The target is glycerol dehydratase from Clostridia.

Target sequence: MQWQQASCLVGEYAVGRYKIKPTILIYYDDNNMVQIPLKKLKEGLEEEGVPWEEKEAHGNAESIAKEAAQDSQLQIGIGIISDGTCLLQHSRMPMGNPIMKVMSGADTMENYRVLGTNAARLAKNMPLKWF

Starting nanobody, numbered sequentially along the chain: EVQLVESGGGVVQPGRSLRLSCAASGFTFSSAVMHWVRQAPGKGLEWIGNIWGNGDTDYNPSLKSLVTISRDDSTNTLYLQMNSLRAEDTAIYYCARDGRPGVTILIPNYFDSWGKGTLVTVSS

This is the structural model for those sequences.
Amino acid sequence: MQWQQASCLVGEYAVGRYKIKPTILIYYDDNNMVQIPLKKLKEGLEEEGVPWEEKEAHGNAESIAKEAAQDSQLQIGIGIISDGTCLLQHSRMPMGNPIMKVMSGADTMENYRVLGTNAARLAKNMPLKWF
Amino acid sequence: EVQLVESGGGVVQPGRSLRLSCAASGFTFSSAVMHWVRQAPGKGLEWIGNIWGNGDTDYNPSLKSLVTISRDDSTNTLYLQMNSLRAEDTAIYYCARDGRPGVTILIPNYFDSWGKGTLVTVSS
Repeated sequence: MQWQQASCLVGEYAVGRYKIKPTILIYYDDNNMVQIPLKKLKEGLEEEGVPWEEKEAHGNAESIAKEAAQDSQLQIGIGIISDGTCLLQHSRMPMGNPIMKVMSGADTMENYRVLGTNAARLAKNMPLKWF
Repeated sequence: EVQLVESGGGVVQPGRSLRLSCAASGFTFSSAVMHWVRQAPGKGLEWIGNIWGNGDTDYNPSLKSLVTISRDDSTNTLYLQMNSLRAEDTAIYYCARDGRPGVTILIPNYFDSWGKGTLVTVSS
């Protein structure tokens, strides 16, 4: 099931196919509550050089991450909610099965950065970072 | 040394329930994200679900109504409850540790420790 599909997706995408500069989409439920995680995951995205756009959305972490992935021309979405949960989702993966999930806890800031790095790496068809 | 040892497998009739156990040692179990994974004969690995240190669970949507993952931090034991077993649930069942608390990557090569597995055969 999803593990085999996730491994295929990691290998399938190339950024250079797009005529318009496509972006990873980051959706969040509450702008004020997500600023610190958002800053950290943007650092990971910037390190890897893949552009993103942001939008406020309504729903739980799984639904907004999936919506972001579906709306993204790169088919890659990130959902962040106010309790610190952050999901990396691909449009071809079921909503309950994000590629990566971060929850609040010790070392959470580095985990957000790595999630941003991995979003970009997924878009570039590169191996995901393991800390 | 990290060790994960699954038990509770065996032959079971369709429609029955079975609980698998995974005894953990060599790490701080209470903070770890733990996974159950299975592999049917001739098939690839299939993720069943996980449980976080705080007790929250995530499940493979196709299995969500049939399985429950739990943990007992006082005995360092991870559990998988399976209900209404079918022939297609015949598989080797593994427990695995995610390599870092507070995050999961749902790709098998990122789990850093695996048990040897326990065989479940569902046969009429």

None of these binders was made or assayed, and all structures and binding effects are predictions.

The first round mutated binder Asp58 to Asn in CDR2. The aspartate had rested against target Lys101 and formed a salt bridge with it, despite lying near the like-charged Glu62. Predicted affinity was much lower, and the starting design remained the running best. The variant could not be placed reliably, but since Asn is similar in size, the lost charge was the likely cause.

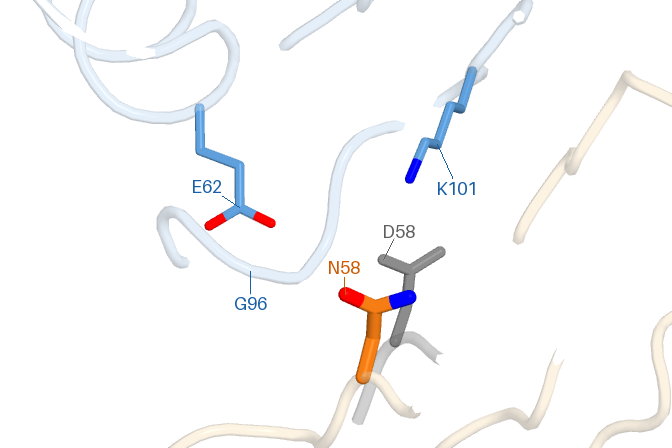
Binder Asp58 (gray) to Asn (orange), with target Glu62, Gly96 and Lys101 in blue. Throughout, dashed lines are the polar contacts of just the one model drawn; the discussion ignores those that don't recur across predictions.

Next came binder Tyr110 to Lys in CDR3, where the tyrosine lay against target Leu128 and Trp130 and hydrogen-bonded to the Leu128 backbone. The modelled interaction got far weaker. No dependable pose emerged, perhaps because a flexible, charged chain replaced the ring poorly on this nonpolar patch.

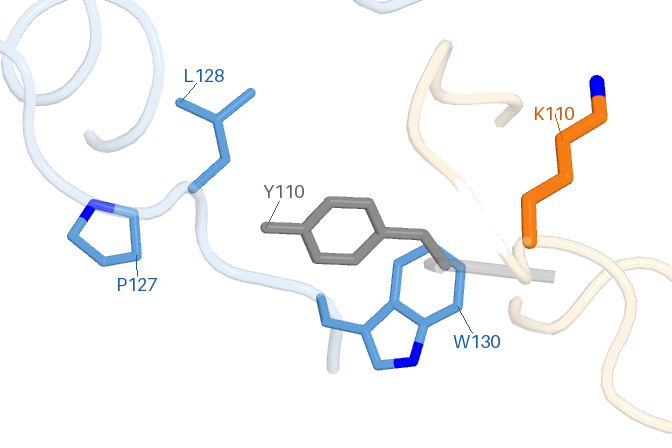
Binder Tyr110 to Lys, with target Pro127, Leu128 and Trp130.

Round three changed binder Gly102 to Met, at a CDR3 position whose backbone hydrogen-bonded to that of target Met103. Predicted affinity fell sharply. The new contacts were uncertain, though a long, hydrophobic side chain may have been hard to accommodate there.

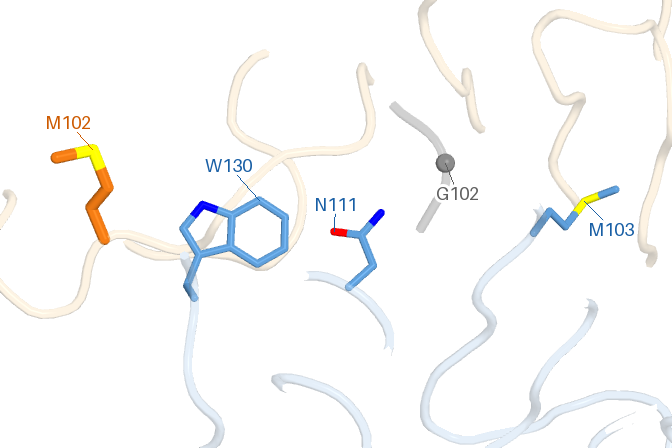
Binder Gly102 to Met, overlaid on the earlier pose, with target Met103, Asn111 and Trp130.

Round four changed binder Gly102 to Asn, at the same backbone link to target Met103. Predicted affinity was much higher, and this variant became the running best. The backbone bond persisted, binder Leu106 traded target Asn97 for Pro98, and binder Arg100 lost its salt bridge to target Asp107. These shifts did not clearly explain the gain; a compact polar side chain may have favored the loop's bound shape.

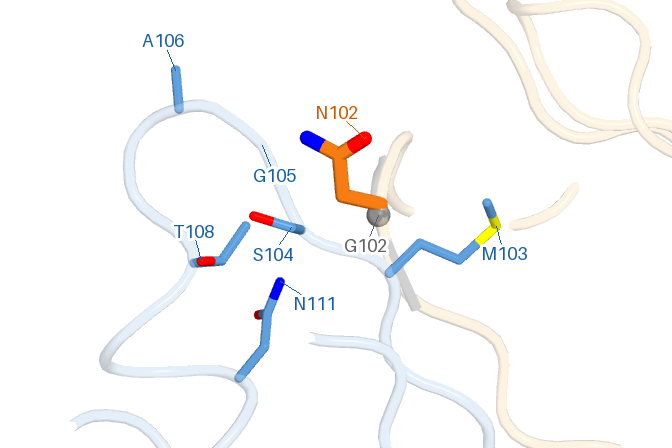
Binder Gly102 to Asn, with target Met103, Ser104, Thr108 and Asn111.

With Asn102 carried forward, binder Tyr110 to Val replaced the side chain that met target Trp130 and hydrogen-bonded to the Leu128 backbone. The modelled interaction became much weaker. No reliable placement was found. Valine is hydrophobic, but probably lacked the necessary reach, ring surface or hydroxyl.

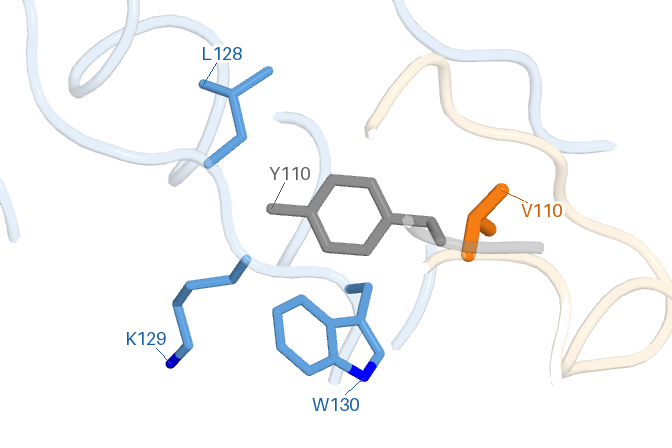
Binder Tyr110 to Val, with target Leu128, Lys129 and Trp130.

In round six, binder Asp58 to Tyr put a ring in place of the carboxylate paired with target Lys101. Predicted affinity dropped steeply, and the binding geometry was unresolved. As with Asn, losing the salt bridge probably outweighed any relief of repulsion from target Glu62.

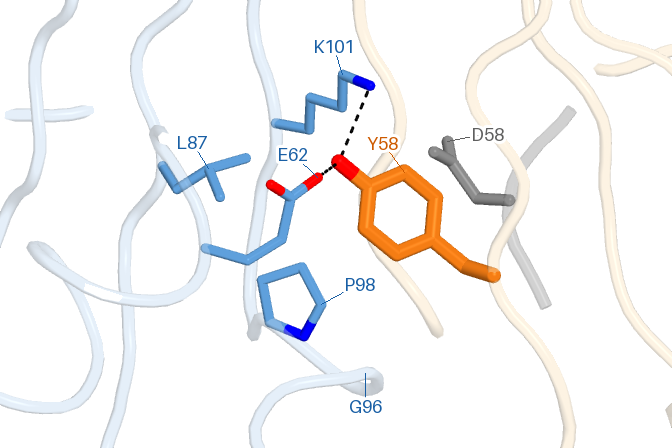
Binder Asp58 to Tyr, with target Glu62, Pro98 and Lys101.

Binder Asn109 to Pro then altered a CDR3 residue with no consistent target contact. The result was a far weaker modelled interaction, without a trustworthy pose. Direct contacts offered no explanation, but proline restricts the backbone and removes its amide hydrogen, which may have distorted the loop.

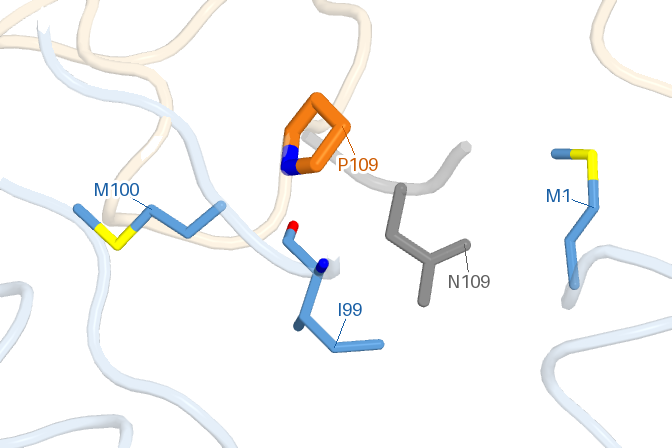
Binder Asn109 to Pro, overlaid on the earlier pose, with target Met1, Ile99 and Met100.

Round eight mutated binder Tyr59 to Gly in CDR2, where the tyrosine only grazed target Gly96. Predicted affinity was essentially unchanged, and the running best kept Tyr59. Glycine made the same faint contact, suggesting that the ring contributed little to the interface.

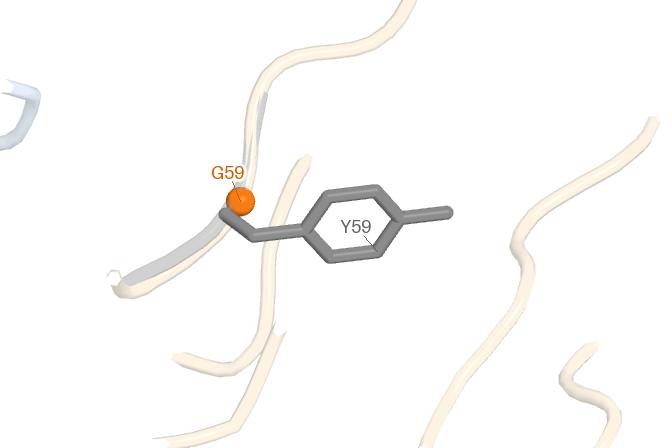
Binder Tyr59 to Gly, with no target residue near enough to be drawn.

The next mutation, binder Asn102 to Asp, returned to the backbone partner of target Met103. The modelled interaction weakened greatly, and the variant's position was uncertain. Because the two side chains are nearly the same shape, the negative charge was a plausible cause, perhaps through the cost of shedding water or repulsion from target Asp107.

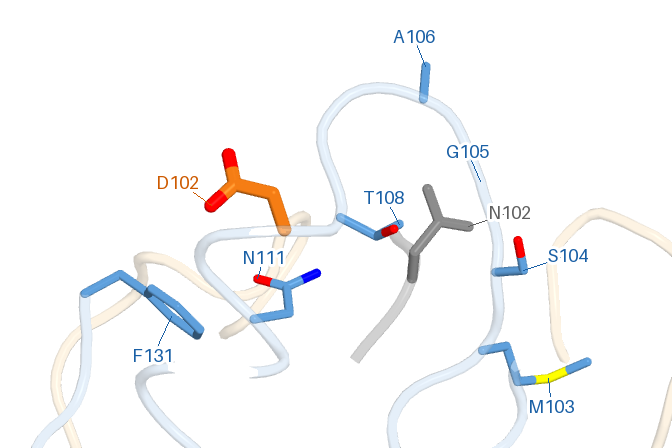
Binder Asn102 to Asp, overlaid on the earlier pose, with target Met103, Ser104, Thr108 and Asn111.

Round ten changed binder Asn54 to Glu, at a CDR2 position that brushed target Met103. Predicted affinity came out far lower. Glutamate found no steady partner, and binder Leu106 lost its packing against target Pro98. The longer, charged side chain may have shifted how the binder sat, since the small local loss hardly explained the result.

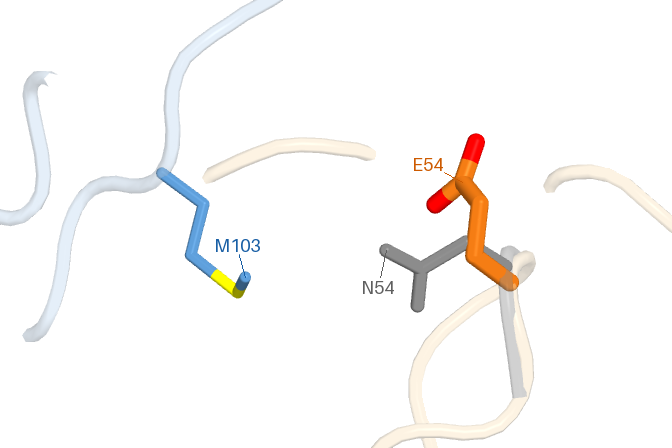
Binder Asn54 to Glu, with target Met103.

Binder Arg100 to Gly removed a CDR3 side chain that hydrogen-bonded to target Asn111 and leaned on Phe131. A much weaker modelled interaction followed, with no well-defined pose. Glycine presumably gave up those contacts and may also have loosened the loop.

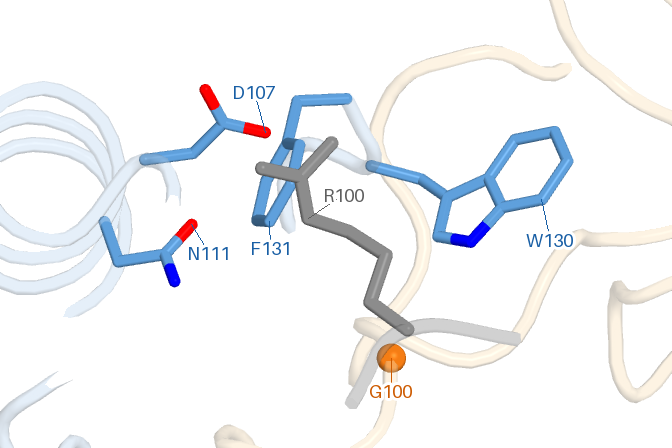
Binder Arg100 to Gly, with target Asp107, Asn111, Trp130 and Phe131.

In round twelve, binder Ile105 to Phe enlarged a CDR3 residue nestled against target Met100 and Trp130. Predicted affinity was much lower. The ring kept Met100 but contacted Phe131 in place of Trp130, suggesting that the smaller, branched isoleucine fitted this hydrophobic surface better.

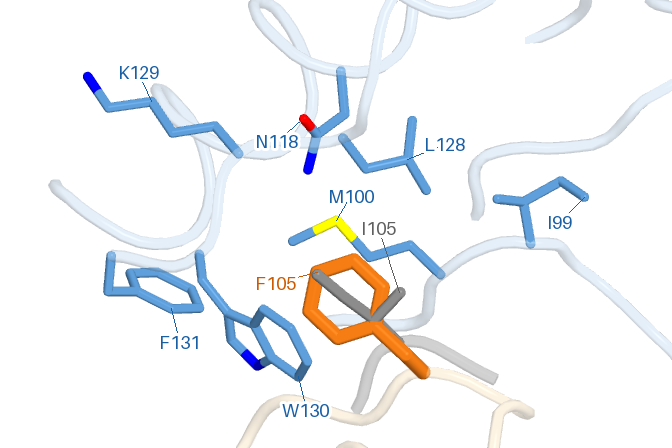
Binder Ile105 to Phe, with target Met100, Leu128, Trp130 and Phe131.

Further along CDR3, binder Ile107 to Leu reshaped a side chain in marginal contact with target Leu128. The modelled interaction got stronger, and Leu107 joined Asn102 in the running best. Leucine lightly touched target Trp3, Ala6 and Ser7 as well as Leu128. Moving the branch outward may have improved its reach, although all these contacts were faint.

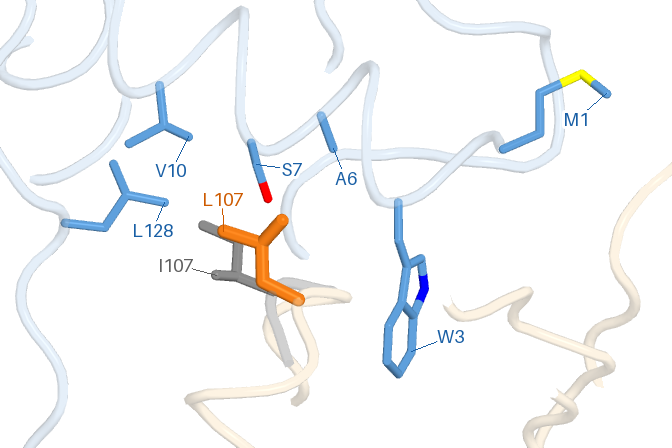
Binder Ile107 to Leu, with target Trp3, Ala6, Ser7 and Leu128.

Round fourteen mutated the adjacent binder Pro108 to Glu, where the proline had rested on target Trp3. Predicted affinity fell a long way, and no pose could be trusted. Glutamate probably cost the loop some rigidity while bringing charge to a nonpolar contact.

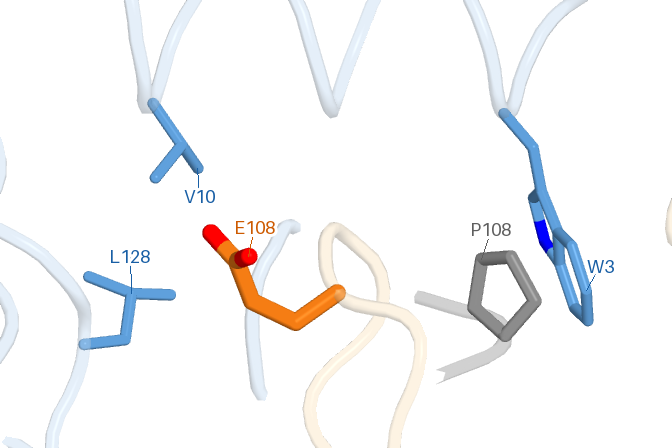
Binder Pro108 to Glu, overlaid on the earlier pose, with target Trp3, Val10 and Leu128.

Round fifteen changed binder Leu106 to Pro in CDR3. The leucine had packed against target Pro98 and shared a backbone hydrogen bond with Ile99. Predicted affinity was higher, making this the running best. Proline lost that bond and only skimmed target Asn97, Pro98 and Ile99. Elsewhere, binder Pro61 gained packing against target Asn97 and binder Ile105 against target Leu128, while the binder's framework residues Val37, Leu45 and Trp47 lost theirs against target Trp3. A stiffer loop, seated differently, may have more than repaid the losses.

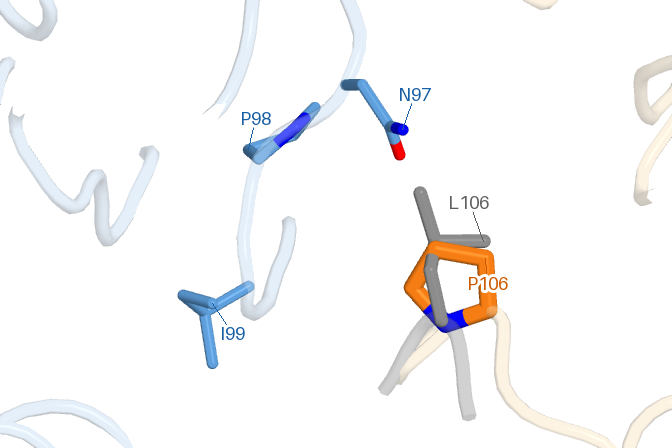
Binder Leu106 to Pro, with target Asn97, Pro98 and Ile99.

The best design overall combined Gly102 to Asn, Leu106 to Pro and Ile107 to Leu. Its interface was modelled with confidence, and its predicted affinity was far higher than that of the start.

Final sequence: EVQLVESGGGVVQPGRSLRLSCAASGFTFSSAVMHWVRQAPGKGLEWIGNIWGNGDTDYNPSLKSLVTISRDDSTNTLYLQMNSLRAEDTAIYYCARDGRPNVTIPLPNYFDSWGKGTLVTVSS

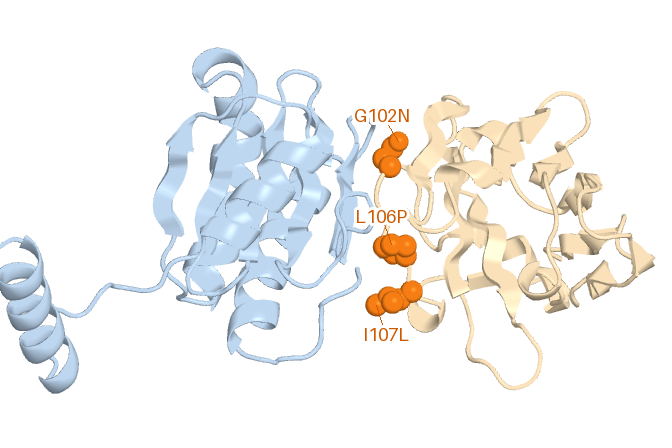
The final complex, with the target pale blue, the binder pale orange and the mutated side chains as orange spheres.

For this target, the predictions favored a CDR3 that paired with a target strand, binder Asn102 and Thr104 bonding backbone to backbone with target Met103 and Lys101. Beside that pairing, binder Arg100, Val103, Ile105 and Tyr110 covered the hydrophobic surface around target Met100, Trp130 and Phe131. In CDR2, binder Asp58 supplied the salt bridge to target Lys101, while binder Trp52 and Asp56 lay against target Met103. The binder's framework Trp47 and Pro61 met the target loop around Asn97.

Among the binder residues compared, the predictions preferred a negative charge at 58, arginine's long side chain at 100, a small neutral amide at 102, a branched aliphatic residue at 105 and an aromatic ring at 110. They also preferred Pro106, Leu107 and Pro108, probably in part for the shape they gave the loop. They disfavored acidic residues at 54, 102 and 108, and added bulk in the form of Met102 or Phe105. Proline depended on its position, raising predicted affinity at 106 and sharply lowering it at 109.